Client: The target is a response regulator transcription factor from Pseudomonadota.

Target sequence: MCDPSLSPCLIGIVDDERAVRRGLSNLLKSAGYRTECFASGEALLESGPREGIAILILDIKLGGLDGFEVQRRLADSGTCMPVIFVSSYGDEAVRKRAMDAGAFAFRSKPIDVDALLDDIETILEARRSAG

Starting minibinder: MSERGWVLEVVYDEDDDTTFVTLYYKDKIELQLVIADDQAALFEREPDGKLVVKGVYDNPDEAIRSALREIIRLMRRLRR

Modelled complex:
Amino acid sequence: MCDPSLSPCLIGIVDDERAVRRGLSNLLKSAGYRTECFASGEALLESGPREGIAILILDIKLGGLDGFEVQRRLADSGTCMPVIFVSSYGDEAVRKRAMDAGAFAFRSKPIDVDALLDDIETILEARRSAG
Amino acid sequence: MSERGWVLEVVYDEDDDTTFVTLYYKDKIELQLVIADDQAALFEREPDGKLVVKGVYDNPDEAIRSALREIIRLMRRLRR
């Protein structure tokens, strides 16, 4: 049904470190995706319904609302897209919490960009099979 | 014929006031330096093949020096 190869999928990126956020965006665009960047969880939530975002890359440690709270509020508002959490904290407890909250994946920093791209492709493959 | 394989690209994104310095080898990114205001980030392909965020800097001068050292080292090691 939906074929990502016909139109680039939009990837959301939430990270409060400006240079990392913009660097990730540039690399994802080079891989053929569109991106939308948010400096904070609040900025994402204030953007209103973002029906076009297919996948969200979400840093857990943010200056305001943390990534877990952001995910919870998205779910409460009826927004359902796969979330890939990113964390500078590699603690097993944080990973377990992320996976228990239903994240597609948890990636510790330093971020492995190729692993993120693999996660995105896996999600998109599953969507093609489901449709 | 000239040597090919290495491309060093500098792109300024005026909308975001961000500079990207990217080193490619045979169309594969080996390094990306991102300068965004007073913050910089260095993405680098490690020997195991993974492209990772190697550093985040609050002083772009340090990031630039680190990136230049790595670019020179990579180009000298892989130059053909």

Consultant: All structures and binding effects here are computed rather than measured, and may be mistaken.

Client: How does the binder mutation pair Gln39Arg/Glu44Val affect binding?

Consultant: Predicted binding improves, and this mutant becomes the reference. Gln39 hydrogen-bonds to the backbone of target Arg18 and Ala19; Arg39 trades those bonds for a salt bridge with target Glu17. Position 44 makes no lasting contact either way, so the bridge is the likelier cause, though the mutations aren't separated.

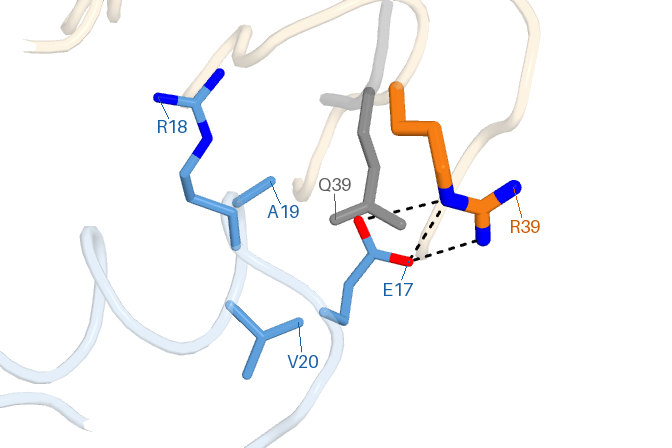
Gln39Arg, with the old side chain gray, the new one orange, and target Glu17, Arg18, Ala19 and Val20 blue. The close-ups each come from a single predicted structure, whose polar contacts are dashed; the text counts only contacts that most of the models share.

Client: Does Asp37Arg/Leu51Ser lose affinity?

Consultant: Yes, predicted affinity falls sharply. Asp37 pairs with target Arg18, whereas Arg37 puts two positive charges together. Ser51 keeps the backbone pairing with target Val113 but loses leucine's packing against it and target Leu27. Either could hurt.

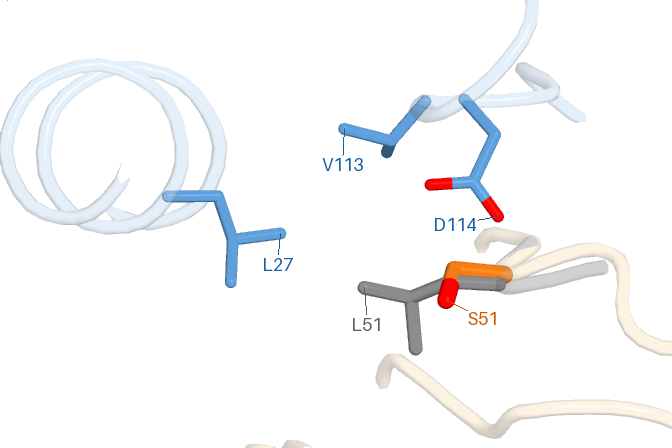
Leu51Ser beside target Leu27, Val113 and Asp114.

Client: Is binding stronger or weaker with Asp13Gln/Ala40Val?

Consultant: Much weaker, as modelled. Neutral Gln13 loses the salt bridge to target Arg22, while position 40 only grazes target Ala19 before and after. The missing charge is a plausible cause, although binder Gln32 and Phe43 also lose contacts.

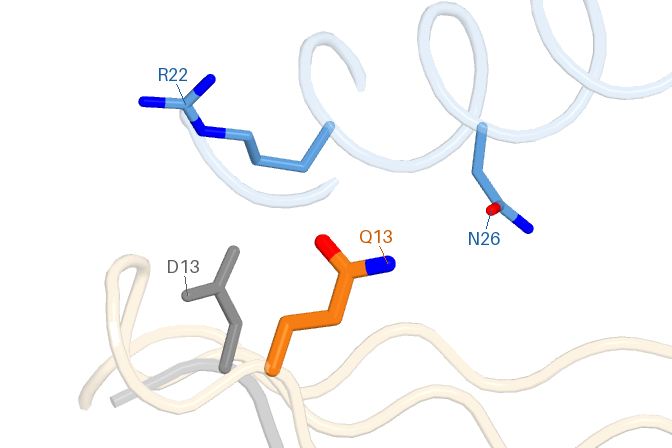
Asp13Gln near target Arg22 and Asn26.

Client: Does Arg39Leu/Lys50Arg reduce affinity?

Consultant: Yes, affinity is expected to decrease. Leu39 cannot form the salt bridge with target Glu17, while Arg50 rests against target Asp112 as lysine does. That points toward position 39.

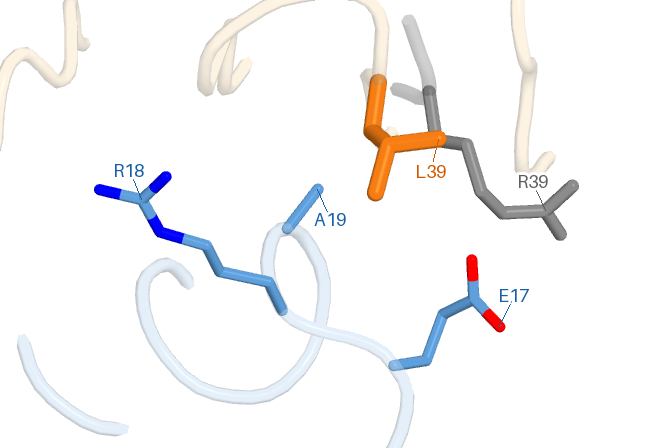
Arg39Leu with target Glu17, Arg18 and Ala19.

Client: Does Ala40Pro/Phe43Tyr gain or lose affinity relative to the reference?

Consultant: It loses predicted affinity. Tyr43 hydrogen-bonds to the backbone of target Val20 and Leu24, but lacks phenylalanine's packing against the latter. Pro40 hardly meets the target, and binder Val53 loses its backbone pairing with target Ile111. Burying a hydroxyl or putting proline in a strand could each be costly.

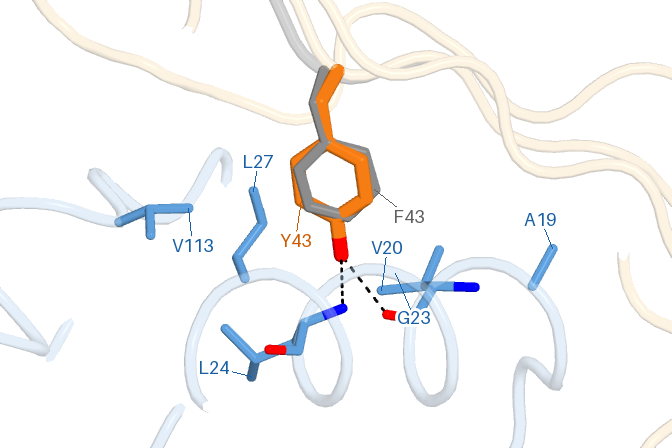
Phe43Tyr among target Val20, Gly23, Leu24, Leu27 and Val113.

Client: Is binding diminished in Ala41Leu/Lys50Leu?

Consultant: Yes, greatly, in the prediction. Ala41 fits against target Ala19 and Val20, and Lys50 against target Asp112. The mutant can't be placed reliably, so its contacts are unknown; crowding by Leu41 is only a guess.

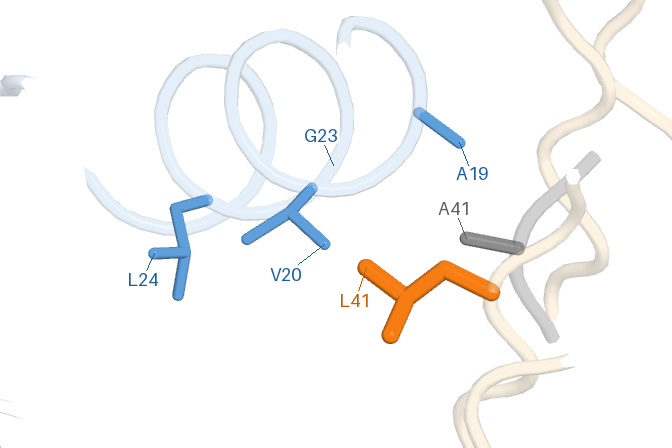
Ala41Leu with target Ala19, Val20, Gly23 and Leu24.

Client: What is the effect of Lys50Phe/Leu51Trp?

Consultant: Predicted binding suffers badly. Phe50 still meets target Asp112 and adds target Asp114, while Trp51 retains leucine's contacts, including target Leu27 and Val113. These contacts don't explain the drop.

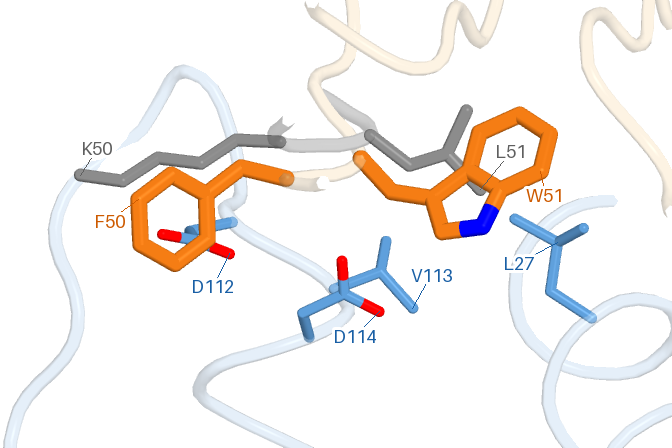
Lys50Phe/Leu51Trp beside target Leu27, Asp112, Val113 and Asp114.

Client: Does Lys50His/Val53Leu lose affinity?

Consultant: No, it gains predicted affinity and becomes the reference. His50 adds a hydrogen bond to target Asp112 and contact with target Asp114. The longer Leu53 reaches target Val20 while keeping the backbone pairing with target Ile111. Both may contribute.

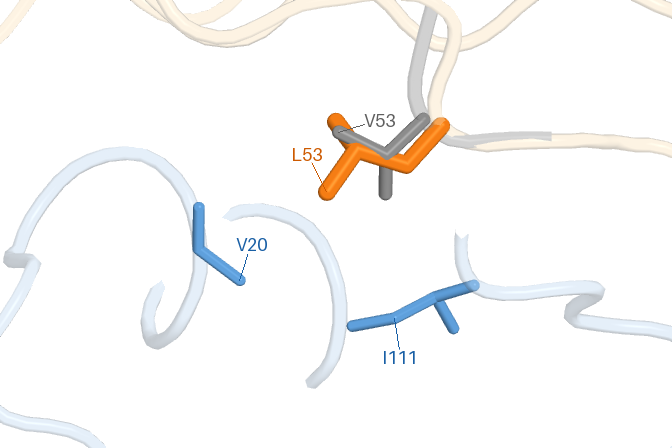
Val53Leu with target Val20 and Ile111.

Client: Stronger or weaker for Arg39Ser/Ala40Asp?

Consultant: Far weaker, by prediction, and the binder sits differently. Ser39 loses the bridge to target Glu17. Asp40, replacing an alanine with little contact, pairs with target Arg22, but apparently that doesn't compensate.

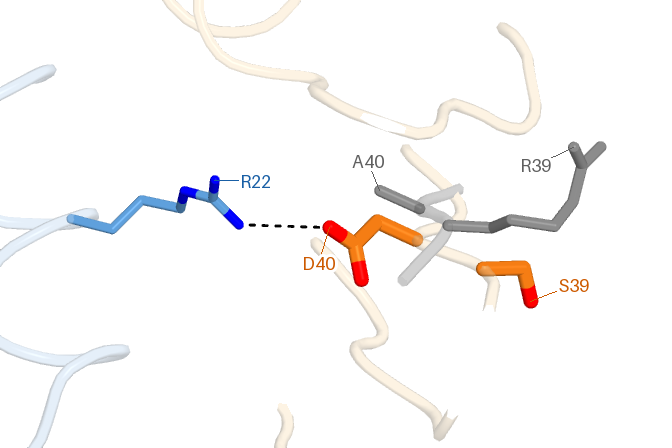
Arg39Ser/Ala40Asp near target Arg22, with the old binder overlaid on the new pose.

Client: Does Asp37Glu/Phe43Leu lower affinity?

Consultant: Yes, computed affinity drops steeply. Glu37 preserves the bridge to target Arg18. Phe43 nestles against target Gly23, Leu24, Leu27 and Val113, whereas Leu43 only brushes the last two, probably leaving this hydrophobic patch underfilled.

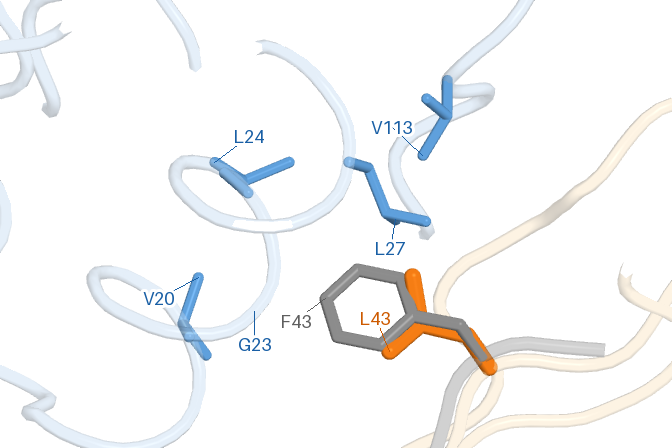
Phe43Leu among target Val20, Gly23, Leu24, Leu27 and Val113.

Client: Tell me whether His50Asn/Leu53Trp gains or loses against the reference.

Consultant: It loses a great deal of predicted affinity. Asn50 keeps the hydrogen bond to target Asp112 but no longer touches target Asp114. Trp53 retains leucine's contacts and reaches target Lys109, yet neighbouring binder Val52 loses its packing, suggesting the ring is too bulky.

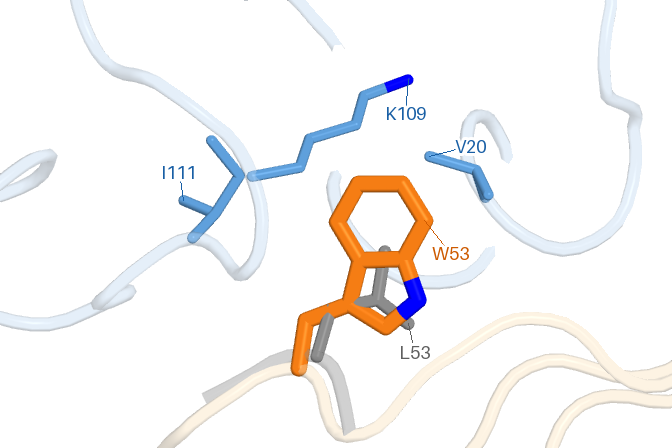
Leu53Trp beside target Val20, Lys109 and Ile111.

Client: Does Val52Ala/Leu53Val diminish binding?

Consultant: Yes, modelled binding is diminished. Ala52 gives up valine's packing against target Pro110 and Asp112, and Val53 lets go of target Val20 while staying paired with target Ile111. Shortening both side chains probably loosens this strand's fit.

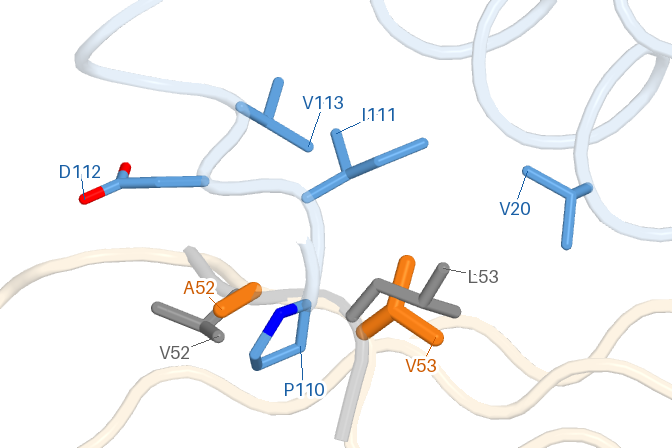
Val52Ala/Leu53Val with target Val20, Pro110, Ile111, Asp112 and Val113.

Client: How would you characterise Ile29Asn/Val52Phe?

Consultant: Predicted binding is essentially unaltered, so the reference stays. Asn29 loses most of isoleucine's contact with target Leu27, while Phe52 lies against target Pro110 and Asp112 as valine does. Both positions seem tolerant, unless the effects cancel.

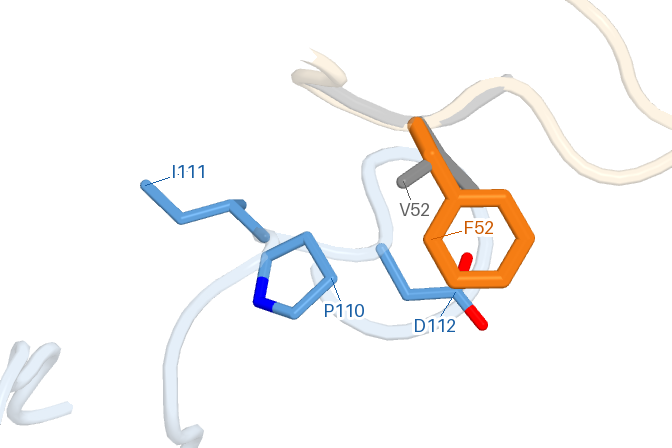
Val52Phe beside target Pro110, Ile111 and Asp112.

Client: Is affinity lost with Ile29Thr/Arg39Lys?

Consultant: No, predicted affinity is roughly preserved, and the reference is unchanged. Thr29 only skims target Leu27, while Lys39 maintains the bridge to target Glu17. Positive charge at 39 seems to matter more than which residue supplies it.

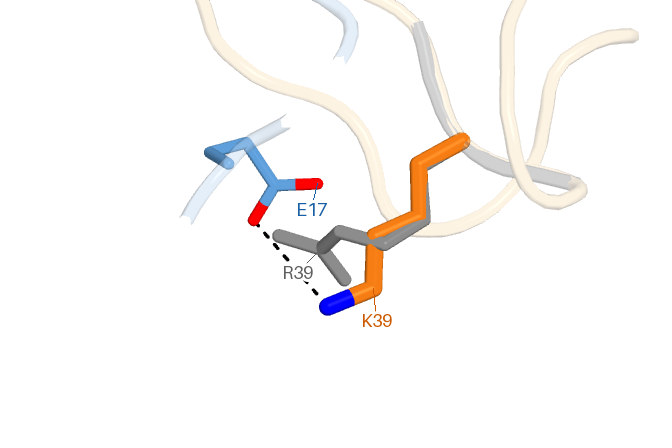
Arg39Lys with target Glu17.

Client: Which describes Phe20Tyr/Arg45His, stronger or weaker?

Consultant: Weaker, as predicted. Tyr20 keeps phenylalanine's contacts with target Arg22 and Asn26, but His45 loses the salt bridge to target Asp114. Binder Asp13 and Thr18 also lose polar bonds to target Arg22, so either mutation could be responsible.

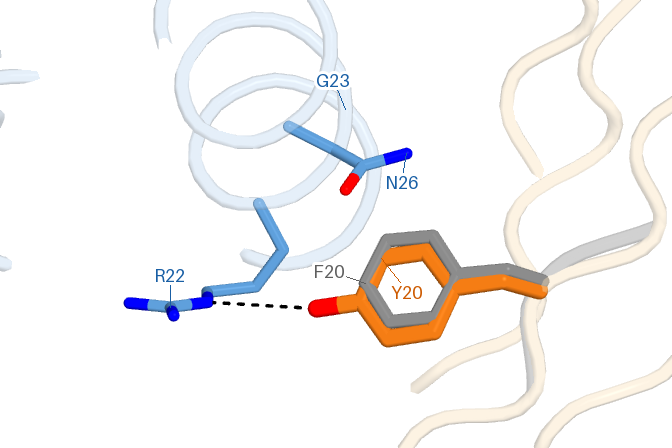
Phe20Tyr near target Arg22, Gly23 and Asn26.

Client: Does Ala40His/Arg45Trp reduce affinity?

Consultant: Yes, a large decrease is predicted. His40, like alanine, scarcely reaches target Ala19, and Trp45 forfeits the bridge to target Asp114. Binder Thr18 also loses target Arg22, and binder Asp38 now lies near the like-charged target Glu17. Poorer charge pairing may explain it.

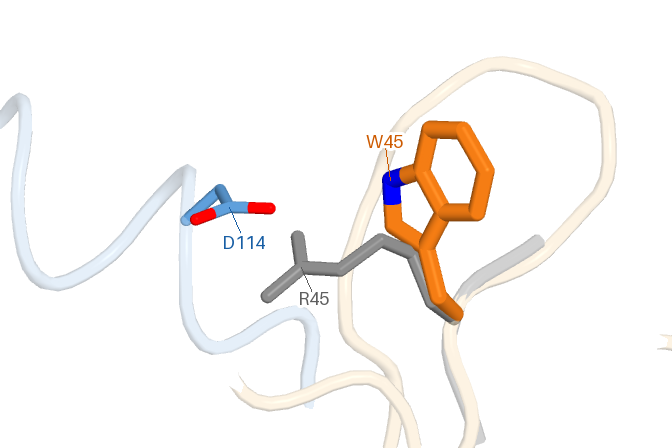
Arg45Trp with target Asp114.

Client: Which design is best overall?

Consultant: The one carrying Gln39Arg/Glu44Val/Lys50His/Val53Leu. It is predicted to bind far better than the start, with a confidently modelled interface.

Final sequence: MSERGWVLEVVYDEDDDTTFVTLYYKDKIELQLVIADDRAALFVREPDGHLVLKGVYDNPDEAIRSALREIIRLMRRLRR

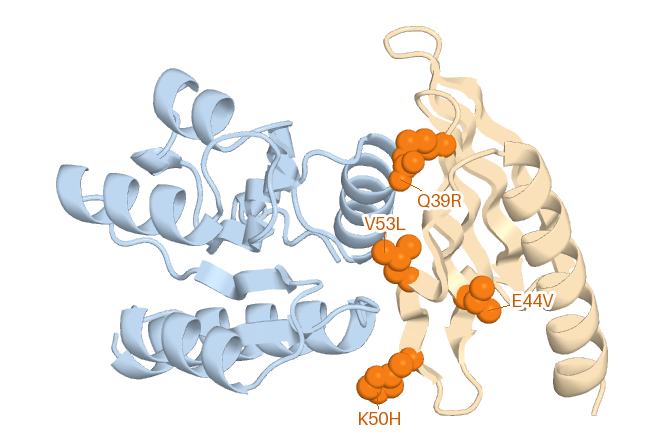
The final complex, with the target pale blue, the binder pale orange and side chains differing from the start as orange spheres.

Client: What does this target want from a binder?

Consultant: The predictions favor a sheet with a closely fitted hydrophobic centre: small Ala41 against target Ala19 and Val20, Phe43 against target Gly23, Leu24, Leu27 and Val113, and leucines at 51 and 53, whose backbones pair with target Val113 and Ile111.

Around that centre they favor complementary charges: acidic binder residues at 13 and 37 for target Arg22 and Arg18, arginine or lysine at 39 for target Glu17, and arginine at 45 for target Asp114. Binder His50 supplies a hydrogen bond to target Asp112, while binder positions 29 and 52 appear more forgiving.

They disfavor removing or reversing those charges, enlarging Ala41, replacing Phe43 with leucine or tyrosine, serine at 51, and tryptophan at 51 or 53. Because the mutations come in pairs, each single-position preference remains an inference.